# Fitting a nanobody to the helices and tail of SdhE

A surface that mixes oily and charged side chains poses a double problem: a binder must cover the hydrophobic groups while offering partners to the polar groups it takes out of water. The site on the FAD assembly factor SdhE, from Gammaproteobacteria, was such a surface. Phenylalanines and isoleucines lay among charged residues on its helices, beside a short hydrophobic tail.

The target sequence: MEKSLLVKQLNFKARRGMKETSRIVRNLLDQIEDMSDEDLLELKKFIDLDDQKMFDYIFKHREIFFKDFSKLKKYFII

The starting nanobody (VHH): QVQLVESGGGLVQAGGSLRLSCAASGSISGIDIMGWYRQAPGKQRELVAAIVSRRLIIYADSVKGRFTLSRDNAKNTVYLQMNSLKPEDTAVYYCNVFIGRNYWGQGTQVTVSS

Modelled complex:
């Protein structure tokens, strides 16, 4: 998939029913120019999660999250 | 191994303020997420505030505008400034960091009297 088309599709999905996940997705999309093709594929899988599962991954099941989305870990380093 | 040192809890009247701190020490190599959770009697532990990335702090809706999370990178410490406290903020507050796995503090009691 063309990177520019993928970016447009992912930006449509940044609006979400949950404030926490909206902010998380927006924060990742703001870094998208730094992402490799492999990062972008995992980002798409992540953004396709429903809000509760995304929230639970980050706040309740972080070990599983960083295993399942290992390419995204570097964007959560503080 | 990582140790978390929590401080700042206590008893305060509604409308008052408290400042919690949590210092992480030990084998620290790239902290991924750091923040505060709380657990009231008979309830599940819930997110209060967390630094999720360098640019993103997430607050629970119930505390947004009243609580402020900040950090001192040189000390690997986060602070939770809690203003306009309400009786429903009464809980044990737990510091949490993720560094390859979850580490939890022992908890500090915050009690807000009406």
């Amino acid at each position: 998939m063309e990177k520019s088309l993928l970016v447009k599709q992912l930006n449509f999905k940044a609006r979400r029913g949950m404030k926490e996940t909206s902010r998380i997705v927006r924060n990742l999309l703001d870094q998208i120019e730094d992402m490799s093709d492999e990062d972008l594929l995992e980002l798409k899988k992540f953004i396709d999660l429903d809000d509760q599962k995304m929230f639970d991954y980050i706040f309740k099941h972080r070990e599983i999250f960083f295993k399942d989305f290992s390419k995204l870990k570097k964007y959560f380093i503080i | 191994q990582v140790q978390l040192v929590e401080s700042g809890g206590g008893l305060v009247q509604a409308g008052g303020s408290l400042r919690l701190s949590c210092a992480a020490s030990g084998s620290i190599s790239g902290i991924d997420i750091m923040g505060w959770y709380r657990q009231a009697p008979g309830k599940q532990r819930e997110l209060v505030a967390a630094i999720v990335s360098r640019r993103l702090i997430i607050y629970a809706d119930s505390v947004k505008g009243r609580f402020t999370l900040s950090r001192d990178n040189a000390k690997n410490t986060v602070y939770l400034q809690m203003n306009s406290l309400k009786p429903e903020d009464t809980a044990v507050y737990y510091c949490n960091v993720f560094i390859g796995r979850n580490y939890w503090g022992q908890g500090t009691q915050v009690t807000v009297s009406s």

All structures and binding outcomes here were computed predictions, not measurements. Residues are numbered sequentially along each chain, without an antibody numbering scheme. Each variant was made from the parent sequence, meaning the best design up to that point.

## 1. I31M and N96Y

The binder's I31, in CDR1, rested against target I78 and shared a backbone hydrogen bond with it. N96, in CDR3, hydrogen-bonded to target R62. With methionine and tyrosine in their places, the variant came out far behind in the prediction. No reliable binding arrangement emerged. Tyrosine may have been too large for its position, but neither mutation could be blamed alone.

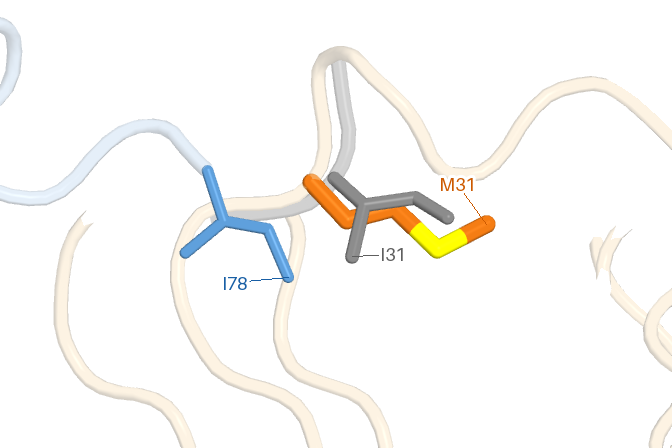
I31M beside target I78, with the variant laid onto the parent's pose, the old side chain in gray, the new one in orange and the target in blue. In every panel, a dashed line is a polar contact in that particular model; some don't hold up in repeat predictions, and the text doesn't count them.

## 2. D32G and S53R

Glycine replaced D32 in CDR1, which touched target F66 and formed a salt bridge with target K73. Arginine replaced S53 in CDR2, which hydrogen-bonded to target N27 and lay against target F76. This variant was expected to be a weaker binder, and its placement on SdhE was uncertain. Glycine loosens a backbone and arginine demands room, so either could have disturbed the fit.

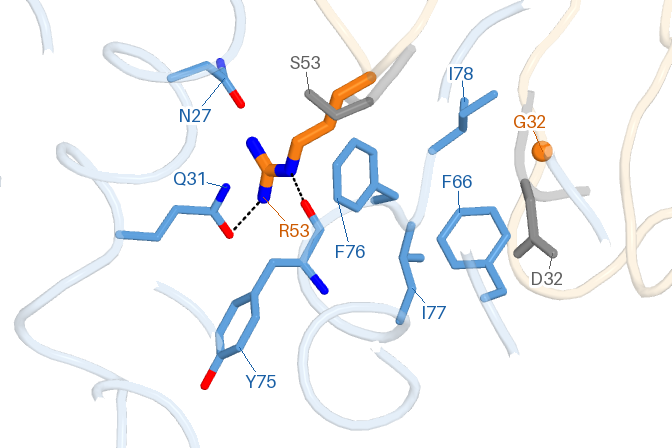
D32G and S53R, with target residues including N27, F66 and F76.

## 3. R101D and N102Y

Both mutations fell in CDR3, where R101 only grazed target E63 and N102 hydrogen-bonded to target R62. The pair came out behind the parent sequence in the prediction. The complex was too uncertain for its contacts to be read. An acid near target E63 or a bulky ring near target R62 might have been responsible.

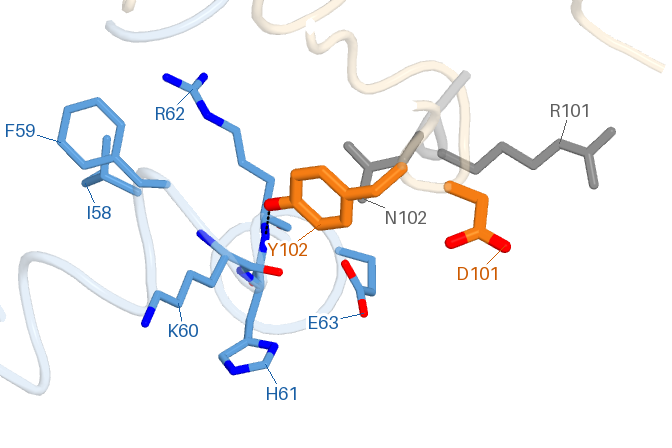
R101D and N102Y beside the target stretch from I58 to E63.

## 4. S53D and N102Y

Here aspartate and tyrosine replaced small polar binder residues, S53 and N102, which hydrogen-bonded to target N27 and R62 respectively. A much weaker binder was expected. The nanobody found no dependable position on the target. Disturbing polar contacts in CDR2 and CDR3 together may have been costly, though the share of each was unknown.

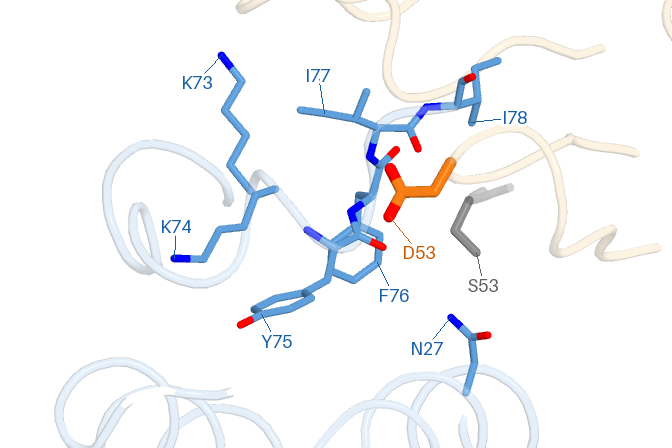
S53D, with the variant laid onto the parent's pose, near target N27 and K73 through I78.

## 5. R54P

The binder's R54, in CDR2, leaned against I78 at the end of the target's tail. Changing it to proline put the variant far behind in the prediction, with no trustworthy bound structure. Proline restricts the backbone and lacks an amide hydrogen, so it plausibly altered the loop that met the tail.

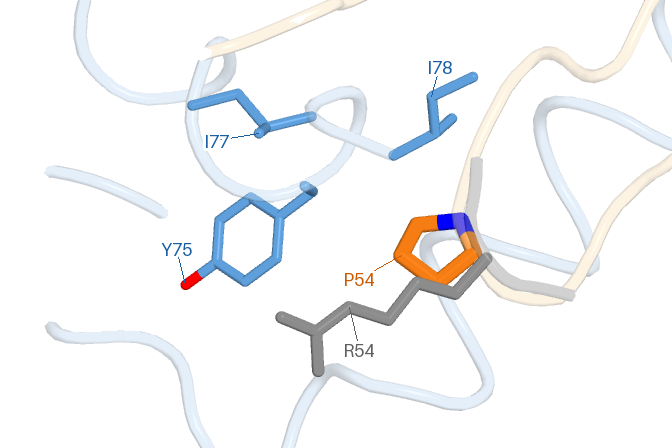
R54P with target Y75, I77 and I78.

## 6. S53R

This time arginine alone replaced the binder's S53, the neighbor of target N27 and F76. The variant was expected to be a weaker binder, and it could not be placed with confidence. S53R was therefore unfavorable even without D32G, perhaps because a long, charged side chain could not fit where serine made its short hydrogen bond.

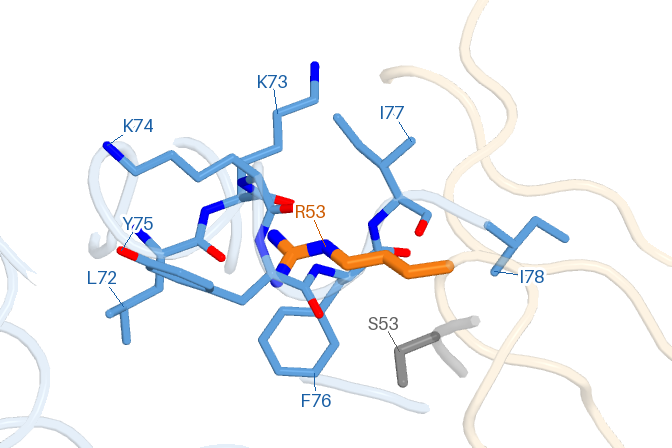
S53R, with the variant laid onto the parent's pose, beside target L72 through I78.

## 7. D32N

The binder's D32, which touched target F66 and paired with the charge of target K73, became asparagine, its neutral counterpart. This variant came out far ahead in the prediction and became the parent sequence.

N32 lay against target F66 and K73 and hydrogen-bonded to the backbone of target K73 and F76. Nearby, the binder's R54 gained a main-chain hydrogen bond with target I77. Unlike charged aspartate, asparagine can donate hydrogen bonds to backbone carbonyls. A well-placed donor was apparently worth more here than the salt bridge it replaced.

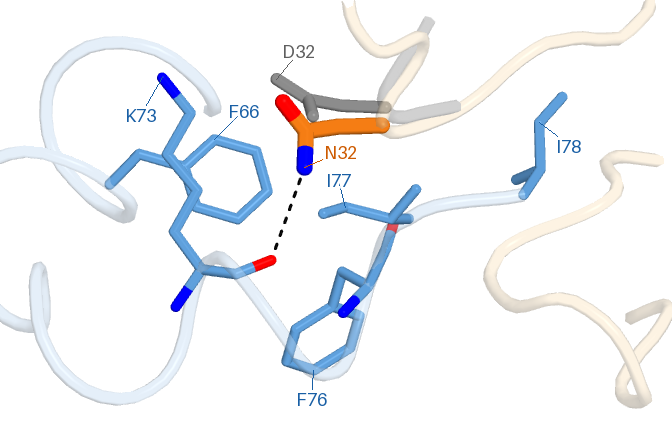
D32N among target F66, K73, F76, I77 and I78.

## 8. N96W

Tryptophan replaced N96, a CDR3 hydrogen-bond partner of target R62. Compared with the parent sequence, now carrying D32N, the variant was expected to be a much weaker binder.

W96 met target F59 instead. The binder's I33 also reached F59, and the backbone of its V52 bonded to target R62. However, CDR1 lost the backbone bond from I31 to target I78, and N32 lost its hold on target K73. The large ring probably shifted the binder, gaining local contact at the expense of CDR1.

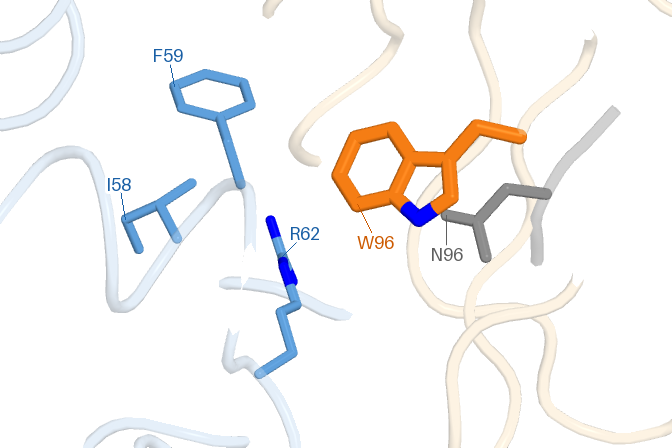
N96W with target I58, F59 and R62.

## 9. L56I and R101K

These mutations were chemically conservative. L56, in CDR2, nestled against target R23, I24 and N27, while R101 just brushed target E63. In the prediction, the variant fell far behind.

I56 no longer reached target I24, and K101 remained marginal. The binder's I58 also lost target I24, and N32 lost its bond to the backbone of target F76, although binder K64 gained a salt bridge with target E20. Isoleucine branches closer to the backbone than leucine and may have fitted the helix less well, but its effect was not isolated.

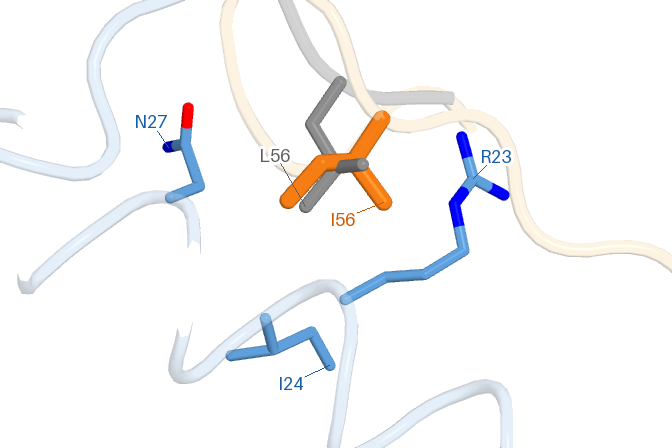
L56I against target R23, I24 and N27.

## 10. S53D

Aspartate on its own replaced the binder's S53, which hydrogen-bonded to target N27. The result was expected to be a far weaker binder. The nanobody sat differently on SdhE, with D53 hydrogen-bonding to target Q9 and forming a salt bridge with target K44. Taken with S53R, this suggested that the original site suited a small neutral residue better than either charge.

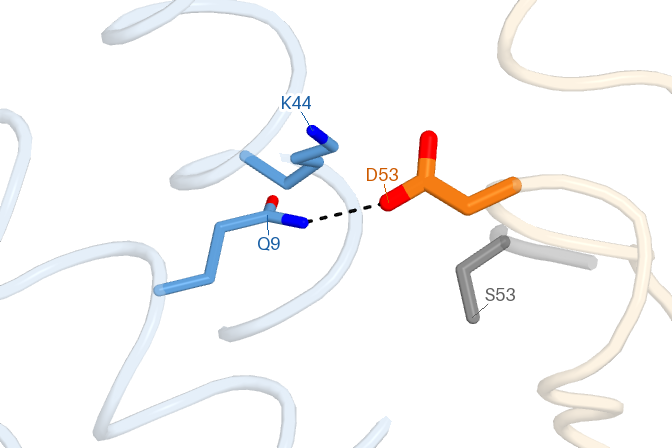
S53D with target Q9 and K44, with the parent binder laid onto the variant's pose.

## 11. N32W

The binder's N32 touched target F66 and K73 and bonded to the backbone of target K73 and F76. With tryptophan there, the variant came out about level in the prediction, and the parent sequence was retained.

W32 spread across target F66, K73, F76 and I77, keeping the backbone bond to K73 but not that to F76. Tryptophan also carries a hydrogen-bond donor, and its broader hydrophobic contact may have made up for the missing bond.

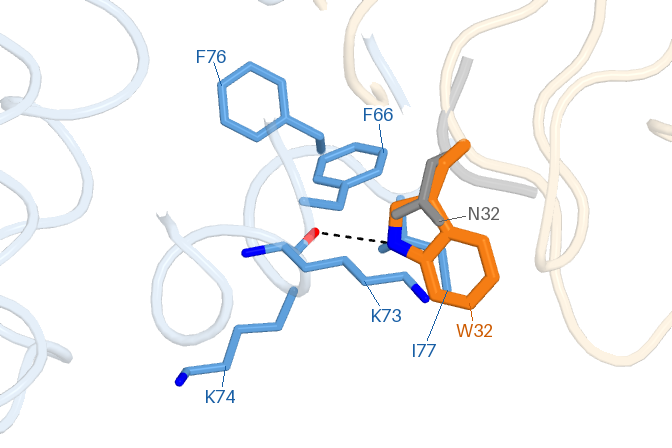
N32W among target F66, K73, K74, F76 and I77.

## 12. I33D

In CDR1, I33 lay along target R62 and was changed to aspartate. The prediction placed this variant far behind the parent sequence.

D33 stayed against R62 and formed a salt bridge with it, but the binder's framework residue Y37 lost its hydrogen bond to the same arginine. The new charge pair may have disrupted the existing network, and partly burying a carboxylate may have cost more than the pairing returned.

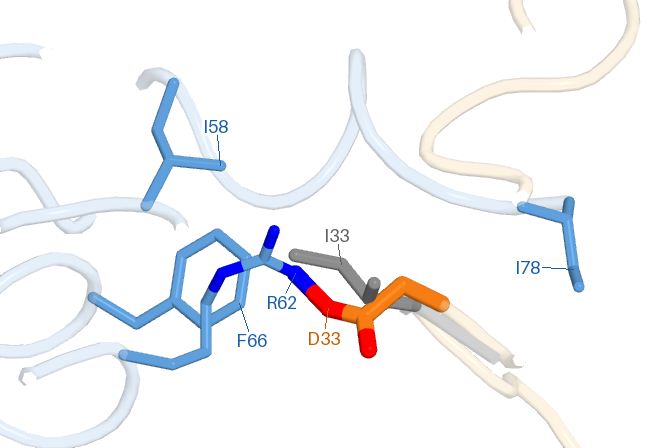
I33D with target I58, R62, F66 and I78.

## 13. N32Q and L56Y

Glutamine lengthened the binder's N32, which bonded to the backbone of target K73 and F76. Tyrosine replaced L56, which sat against target R23, I24 and N27. Together they were expected to give a much weaker binder.

Q32 touched target F66 and F76 without those backbone bonds, and binder R54 lost its bond to target I77. Y56 left target R23 and I24 to lie against R26, N27 and D30, hydrogen-bonding to the last. A misplaced amide and an uncovered hydrophobic patch were both plausible causes.

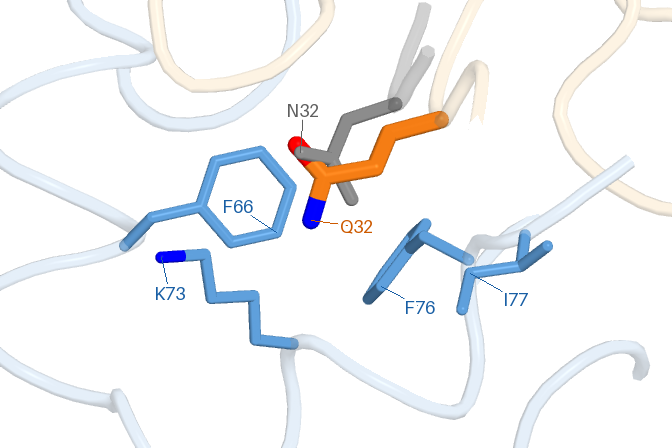
N32Q with target F66, K73, F76 and I77.

## 14. I58Y and N96G

The binder's I58, in CDR2, fitted among target E20, I24 and F59, and its N96 bonded to target R62. Substituting tyrosine and glycine left the variant far behind in the prediction. No convincing complex was obtained, so contacts could not explain the result. Crowding at position 58 or removal of the amide at position 96 could each have contributed.

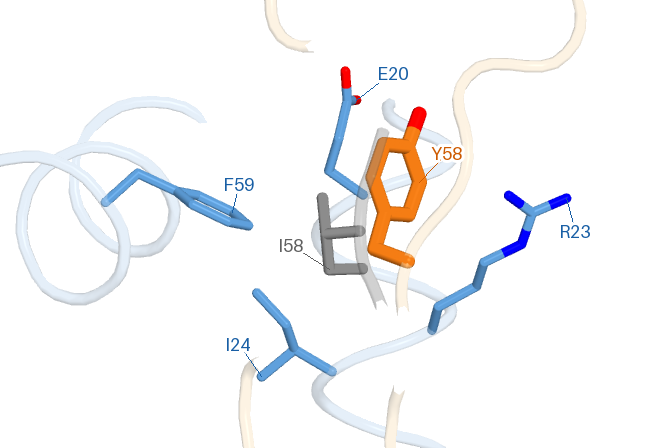
I58Y with target E20, R23, I24 and F59.

## 15. N32F and A50M

Phenylalanine replaced the binder's N32, the backbone partner of target K73 and F76. Methionine replaced A50, a CDR2 residue that scarcely reached target F59. This combination was expected to be a weaker binder.

F32 contacted target F66, K73 and I77 without hydrogen bonding, and M50 settled against target F59. Binder R54 lost its bond to target I77, and binder I58 lost contact with target I24. Phenylalanine lacks tryptophan's donor, which may have mattered, but the added bulk at position 50 was another possible cause.

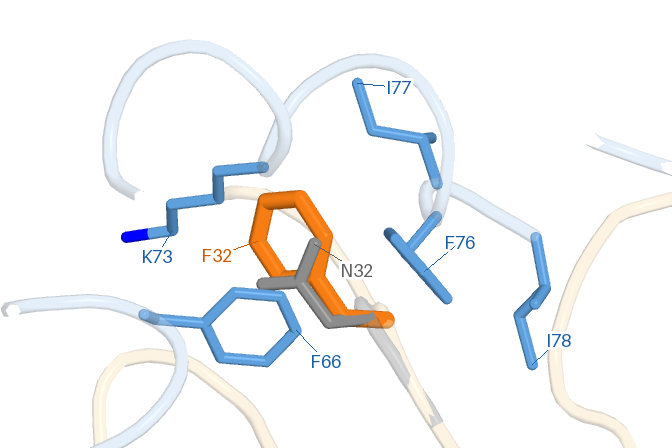
N32F among target F66, K73, F76, I77 and I78.

## 16. I99L and N102D

In CDR3, leucine replaced I99, which had no lasting contact with SdhE, and aspartate replaced N102, which hydrogen-bonded to target R62. The variant came out ahead in the prediction, and both mutations were kept.

D102 formed a salt bridge with R62, while L99 still made no consistent target contact. Binder N32 gained side-chain contact with target F76, and binder M34 with target I78. Adding a complementary charge with little change in shape was a plausible benefit, although an indirect effect of L99 on the loop could not be excluded.

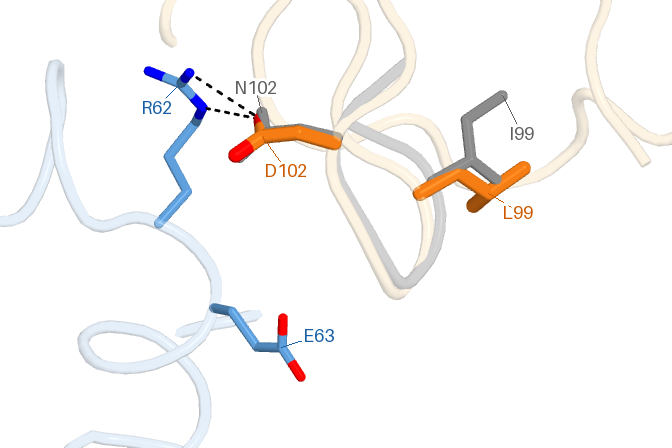
I99L and N102D with target R62 and E63.

## What SdhE asked of a binder

The best design carried D32N, I99L and N102D and was expected to be a much stronger binder than the starting nanobody, with a confidently predicted interface.

Its sequence: QVQLVESGGGLVQAGGSLRLSCAASGSISGINIMGWYRQAPGKQRELVAAIVSRRLIIYADSVKGRFTLSRDNAKNTVYLQMNSLKPEDTAVYYCNVFLGRDYWGQGTQVTVSS

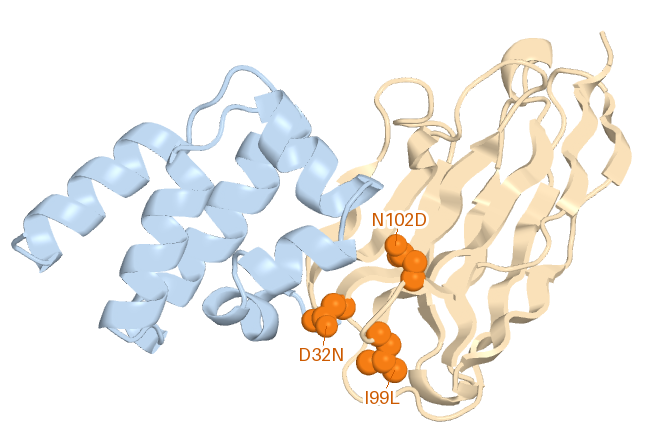
The whole final complex, with the target in pale blue, the binder in pale orange and the side chains changed by D32N, I99L and N102D as orange spheres.

Near the target's tail, the predictions favored hydrogen bonds to the backbone. Binder position 32 did best with a neutral, well-placed donor: asparagine, or about equally tryptophan. The main chains of binder I31 and R54 held target I78 and I77.

Around target R62, the predictions favored a network of binder Y37, N96 and D102, flanked by hydrophobic I33 and F98. Location mattered, since an acid at position 102 belonged to the best design while one at position 33 was strongly disfavored. Along the helices, the favored design kept hydrophobic L47, V52, L56 and I58 over target F55, F59, F76 and I24, with small, neutral S53 bonding to target N27.

The predictions argued against arginine or aspartate at binder position 53, proline at 54 and tryptophan at 96. Variants that lost contact with target I24 also fell behind, though each carried paired mutations. Overall, new contacts were favored when they left the surrounding hydrogen bonds and hydrophobic fit largely intact.